Side-chain changes in a minibinder against a zinc-finger domain-containing protein

The starting design is an 89-residue minibinder with four helices, set against a largely helical site on a zinc-finger domain-containing protein from Candidatus Schekmanbacteria. The target sequence may represent a single domain.

Target: MMKCAEIRKLFSDFIENQTSEYDMKAVTVHIRRCMKCKEDLEKFKRTVGLIKSVGFIKPSKKFLKNLESKISSMISE

Starting design: QSAEEIIENAIKEAEEKFEYLEENGKYSPESERKVLEEAFIKMLKKLRIVLGVDYDLMEKALKKVMKDENYNEEVLSVLKKAIDKLKSQ

Computed backbone of the complex, before any changes:
């Protein structure tokens, strides 16, 4: 029997349908019986979407210049 | 205040401070990261309340997004640092 902490570790793979068949069933069964984990899954999905929007922040000209410098130093010895 | 507005305001605040640093000759990669980190700490505190999530759930979501190379690694690394600081409090 999987604990709530163990189920939460599977959220990332579960929402991508990338868990084993066994783990898929375990999550599905668990969230039918645990409203907290069901709520946490929906909150996880929403949080992932919000973080993706942060990851699309347009860099300032200075921020892009810093990134270009970092790449250049990695290419040069 | 919606989650989307909280994020938008944090970005605007950071952009204003970037402009200040540039205008005053204080812009550097280090000052840029510090400004962004501070904005993200304020943002995450507000998001925690509005979304009803803890910082552990936020960290798990961030780690998932960080696996996808389509997103800005530098921005997300600063977000990771902000979450780590909040979890240590």
């Amino acid at each position: 029997m999987m604990k709530c902490a163990e189920i939460r570790k599977l959220f990332s793979d579960f929402i991508e349908n990338q868990t084993s068949e066994y783990d898929m069933k375990a999550v599905t069964v668990h969230i039918r019986r645990c409203m907290k984990c069901k709520e946490d899954l929906e909150k996880f999905k929403r949080t992932v979407g919000l973080i993706k929007s942060v990851g699309f922040i347009k860099p300032s000209k200075k921020f892009l210049k810093n990134l270009e410098s970092k790449i250049s130093s990695m290419i040069s010895e | 205040q919606s989650a989307e507005e909280i994020i938008e305001n944090a970005i605007k605040e950071a952009e204003e401070k970037f402009e200040y640093l540039e205008e005053n000759g204080k812009y550097s990669p280090e000052s840029e990261r510090k400004v962004l980190e501070e904005a993200f700490i304020k943002m995450l505190k507000k998001l925690r309340i509005v979304l009803g999530v803890d910082y552990d759930l936020m960290e798990k979501a961030l780690k998932k997004v960080m696996k996808d190379e389509n997103y800005n690694e530098e921005v997300l690394s600063v977000l990771k640092k902000a979450i780590d600081k909040l979890k240590s409090q």

Binder helix 1 lies against target L50, V54 and I57, with helix 2 alongside. Helix 3 covers target F44, T47, V48 and I51 and reaches S12, I15 and E16. The following loop and helix 4 meet the target around G55. All structures and binding outcomes here come from prediction rather than measurement. Each step mutates one binder residue in the running best, initially the starting design.

Step 1. In the A3K variant, predicted recognition of the target is far poorer than in the running best. A3, in helix 1, rests against target L50. With lysine, the complex cannot be modelled with confidence, so the cause is uncertain, but a long, charged side chain may not fit here.

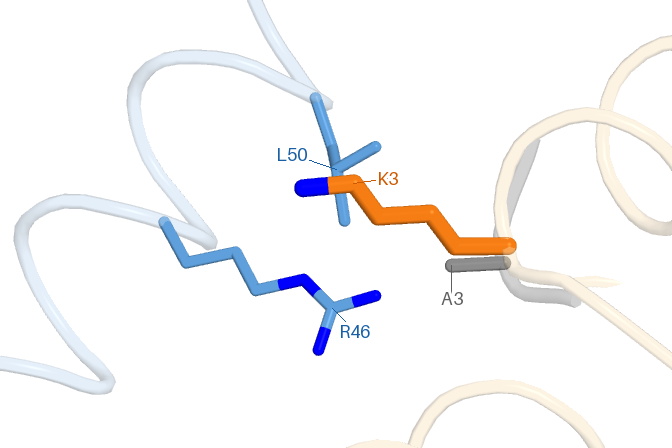
A3K overlaid on the earlier design's pose, with the old side chain gray, the new one orange, and target residues R46 and L50 blue. The close-ups each come from a single predicted structure, whose polar contacts are dashed; the discussion ignores those that don't recur across predictions.

Step 2. Under A3I, predicted binding is much worse. Isoleucine still touches target L50, but binder E4 loses L50 and binder I7 loses target V54, while helix 3 gains contacts. Since both lysine and isoleucine fare badly, bulk at position 3 probably keeps helix 1 from seating closely. Alanine stays.

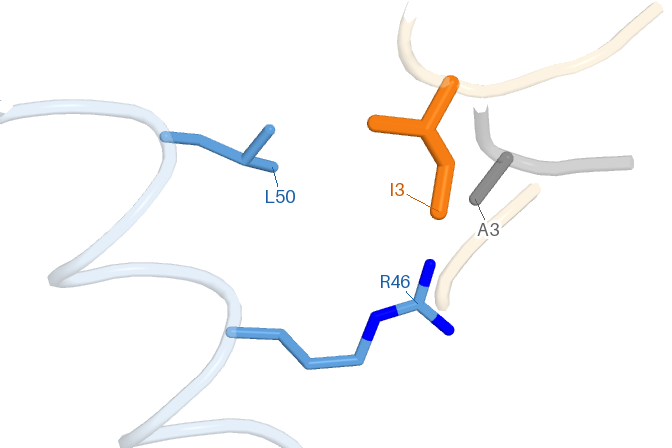
A3I beside target R46 and L50.

Step 3. The K64L variant, modelled with the target, is seemingly a stronger binder. In helix 3, K64 lies against target S12, I15, F44 and V48 and forms a salt bridge with E16. Leucine gives up the bridge and, in this model, V48, but keeps the other packing. Covering this partly hydrophobic patch without a charge may be worth more than the ion pair. K64L is carried forward.

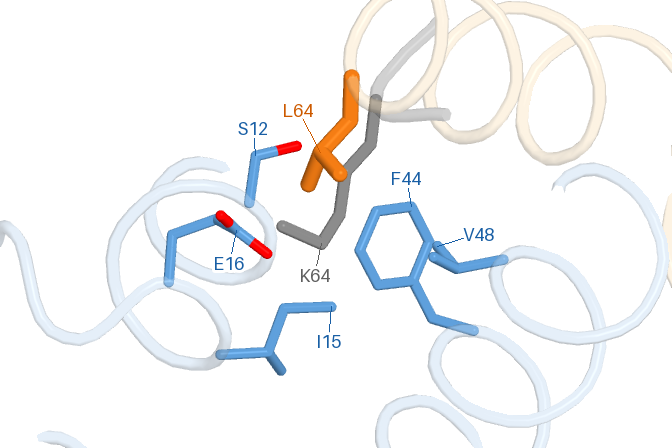
K64L among target S12, I15, E16, F44 and V48.

Step 4. The binder with L62I should bind more avidly than the running best. Both isomers touch target I51 from helix 3, but the pose shifts: binder L51 gains target T47 and binder K60 gains target F44, while some helix 1 and loop contacts lapse. Isoleucine branches nearer the backbone, which may seat the helix differently. L62I is kept.

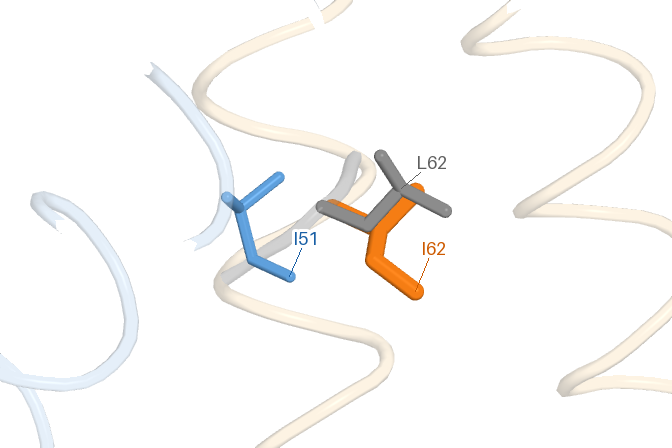
L62I next to target I51.

Step 5. Carrying L64D, the binder is predicted to be impaired in binding. Leucine, which now reaches target V48 as well, gives way to a short acid that hydrogen-bonds to target S12 but abandons I15, F44 and V48. Lost hydrophobic packing and a like charge near target E16 probably both contribute. Leucine stays.

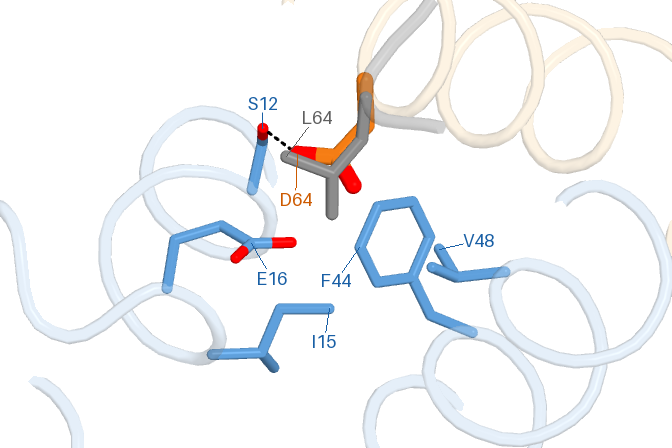
L64D with target S12, I15, E16, F44 and V48.

Step 6. Put simply, E22F should leave the binder sticking about as before. E22, in helix 1, has no steady partner, whereas phenylalanine reaches target F63 and L67. Binder V75 meanwhile loses target V54, so gains and losses may cancel. The mutation is not kept.

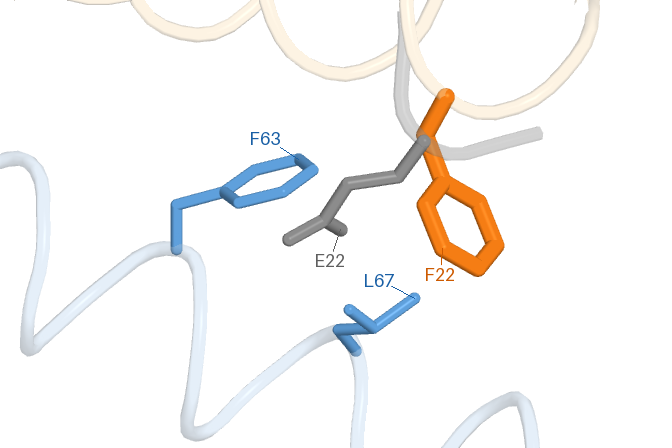
E22F near target F63 and L67, with the old binder overlaid on the new pose.

Step 7. In the I11R variant, computed recognition is poorer than in the running best. I11, in helix 1, currently makes no consistent target contact. Arginine reaches target I57, but binder Y71 loses target G55. A charge beside a hydrophobic residue may be unfavorable, and isoleucine stays.

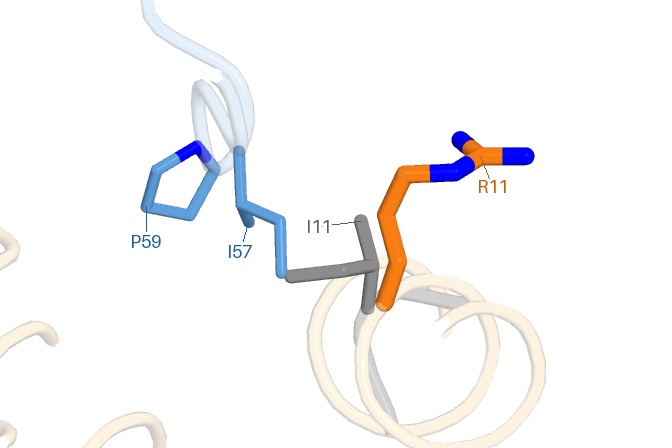
I11R near target I57 and P59.

Step 8. Under Y71M, predicted binding is essentially unaffected. Both side chains lie against target K52, G55 and F56 from the loop before helix 4, suggesting that nonpolar bulk serves here without an aromatic ring. Tyrosine is retained.

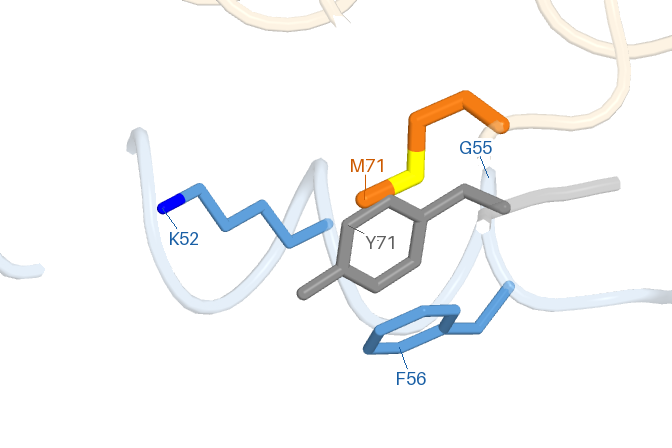
Y71M against target K52, G55 and F56.

Step 9. The E32R variant, modelled in the complex, seems little different as a binder. E32, in helix 2, now lacks a steady partner, and arginine touches target P59. Reversing the charge creates no salt bridge, which may explain the indifference. Glutamate stays.

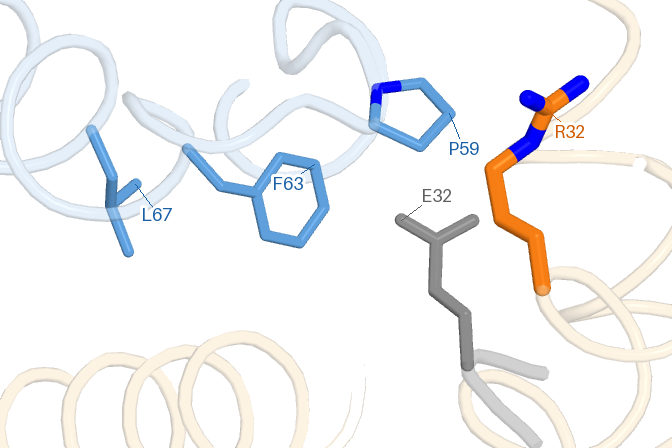
E32R near target P59, F63 and L67.

Step 10. The binder with L79V should bind less avidly than the running best. L79 extends from helix 4 to target I51, whereas the shorter valine only grazes target V54. Binder E4 also loses a salt bridge to target R46. Leucine's reach appears necessary, and it stays.

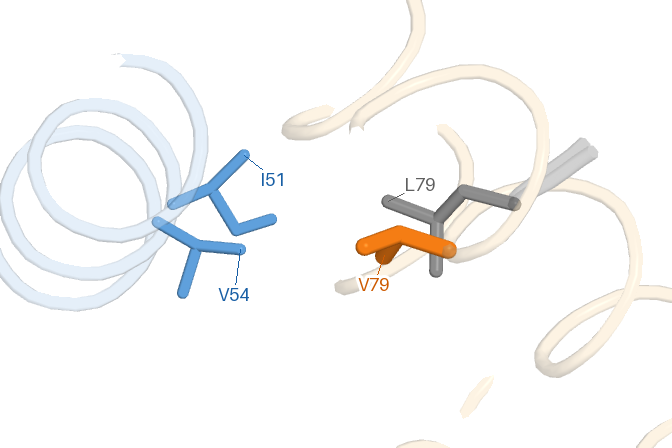
L79V with target I51 and V54.

Step 11. Carrying N72Y, the binder is predicted to be severely impaired, and no reliable pose emerges. The backbone of loop residue N72 hydrogen-bonds to that of target G55. Tyrosine has the same backbone groups, so its bulk or its effect on loop shape may be responsible. Asparagine stays.

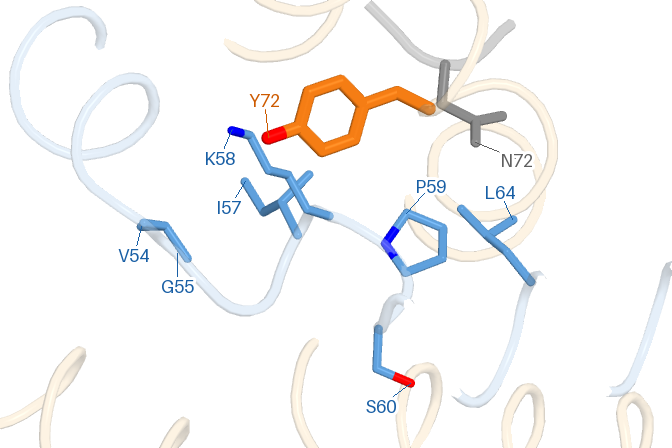
N72Y near target V54, G55, I57 and S60.

Step 12. V75G is expected to make the binder stick less tightly. V75, in helix 4, nestles against target V54 and F63, and glycine holds neither. Removing the side chain probably leaves a gap and may loosen the helix. Valine stays.

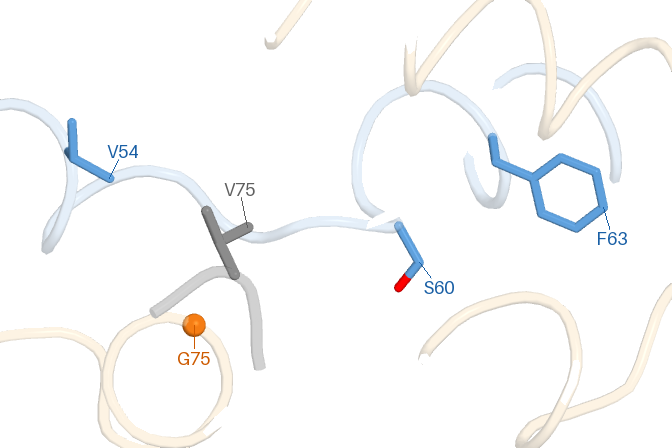
V75G with target V54, S60 and F63.

Step 13. In the M43Y variant, predicted recognition is poorer than in the running best. Neither residue at this helix 2 position touches the target consistently, so the contacts offer no explanation. The ring might disturb the binder's own packing. Methionine stays.

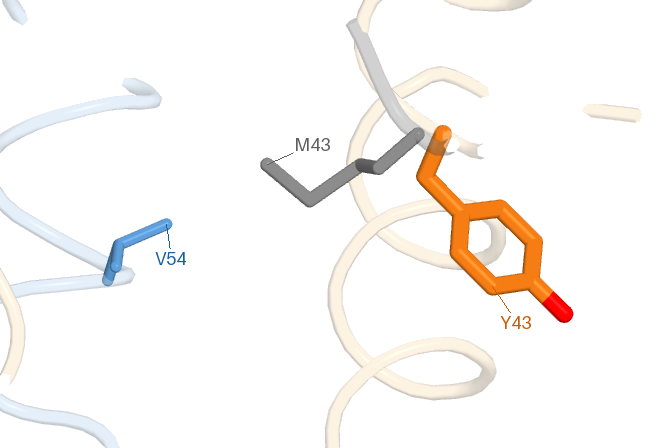
M43Y near target V54.

Step 14. Under L51F, computed binding is worse. Binder L51, in helix 2, fits against target R46, T47 and L50, but phenylalanine keeps only L50. The rigid ring, though hydrophobic, seems the wrong shape and is not kept.

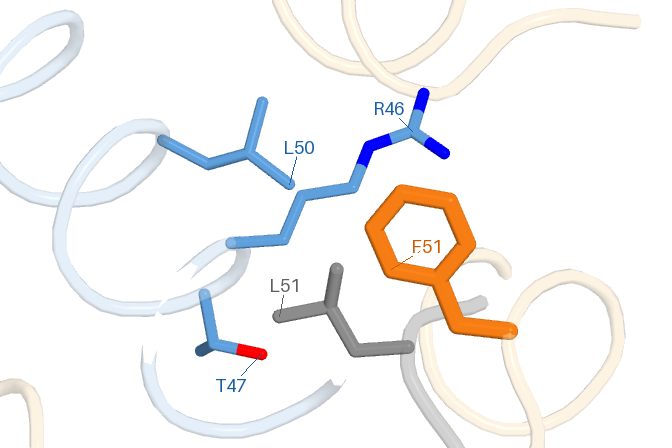
L51F beside target R46, T47 and L50.

Step 15. The modelled L51T variant is seemingly a weaker binder. The small, polar threonine only brushes target K43 and L50, and binder G52 loses its backbone hydrogen bond to K43. With step 14, this suggests that leucine's size and shape both matter, and it stays.

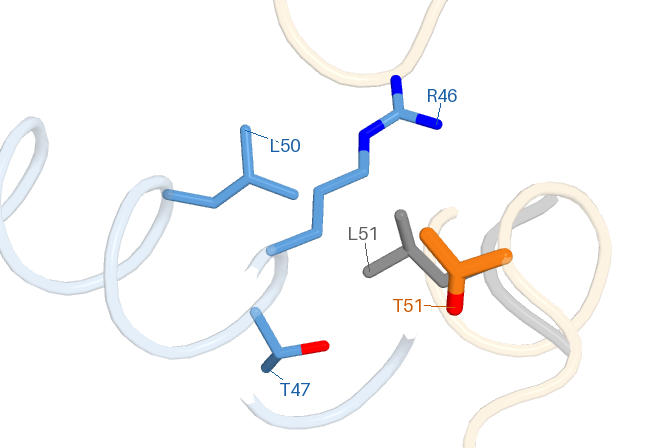
L51T beside target R46, T47 and L50.

Step 16. The binder with L64Y should bind less avidly than the running best. Tyrosine keeps target S12, I15 and V48 and hydrogen-bonds to E16, yet both it and binder K60 lose target F44. Lysine, aspartate and tyrosine all make polar bonds here and all trail leucine, suggesting that compact nonpolar packing counts for more. Leucine stays.

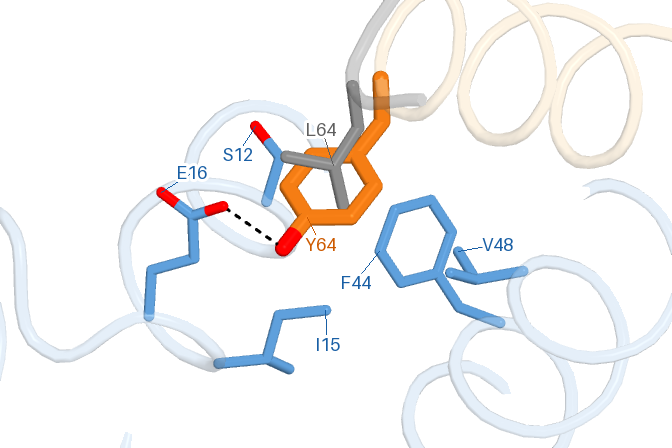
L64Y among target S12, I15, E16, F44 and V48.

Step 17. Carrying K60M, the binder is predicted to be improved over the running best. In helix 3, K60 touches only target F44, while methionine also lies against K9 and S12. The pose shifts, bringing binder I11 onto target I57 but breaking the bond from binder G52 to target K43. An uncharged, flexible chain probably suits a surface bordered by the positive K9. K60M is carried forward.

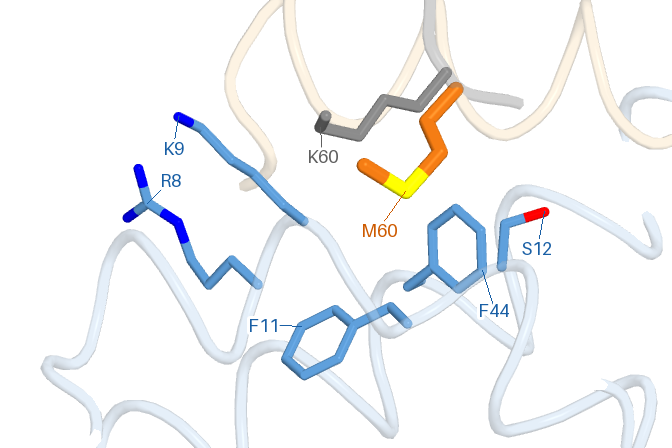
K60M with target R8, K9, F11, S12 and F44.

Step 18. Put simply, E59D should leave the binder sticking much as before. Neither acid engages the target from this helix 3 position, and binder G52 regains its bond to target K43 without evident benefit. Glutamate stays.

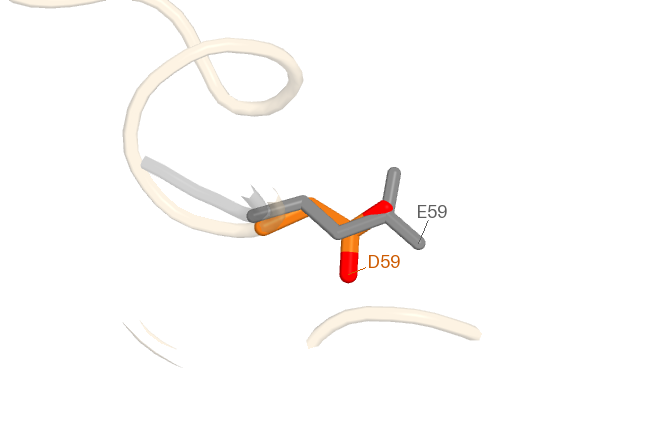
E59D, with no target residue close enough to be drawn.

Step 19. In the E15M variant, predicted recognition is about equal to that of the running best. E15, in helix 1, skims target K62, while methionine rests on target L64 and K65. Binder E32 loses target F63, and the new contacts bring no apparent net gain. The mutation is not kept.

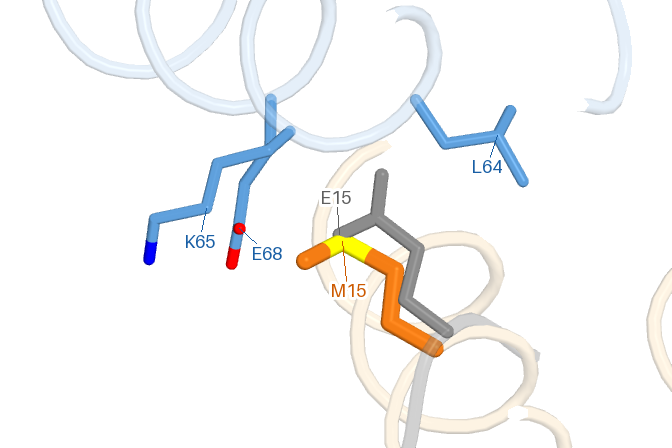
E15M near target L64, K65 and E68, with the old binder overlaid on the new pose.

The best design overall combines K60M, L62I and K64L, all in helix 3. It is predicted to bind far better than the starting design, with a confidently modelled interface.

Final design: QSAEEIIENAIKEAEEKFEYLEENGKYSPESERKVLEEAFIKMLKKLRIVLGVDYDLMEMAIKLVMKDENYNEEVLSVLKKAIDKLKSQ

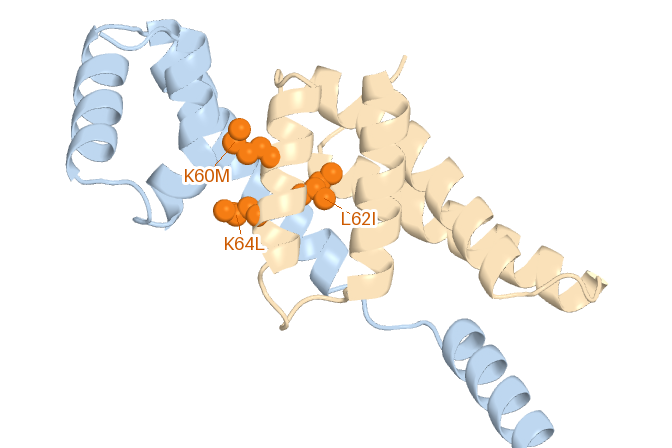
The final complex, with the target pale blue, the binder pale orange, and side chains that differ from the start as orange spheres.

Against this target, the predictions favor well-fitted nonpolar side chains, especially along binder helix 3: methionine at 60 against target K9, S12 and F44, isoleucine at 62 against target I51, and leucine at 64 against target S12, I15 and V48. They also favor leucine at binder 51 for target R46, T47 and L50, leucine at 79 for target I51, and valine over glycine at 75. Binder position 3 is best kept small, and asparagine retained at 72, where the backbones meet. Position 71 accepts tyrosine or methionine.

The models argue against charge at binder positions 11, 60 and 64, aromatic rings at 43, 51, 64 and 72, and shorter side chains at 51, 75 and 79. Extra contacts from peripheral positions 15, 22 and 32 bring no predicted gain, so the fit over the target's central hydrophobic surface appears to matter most.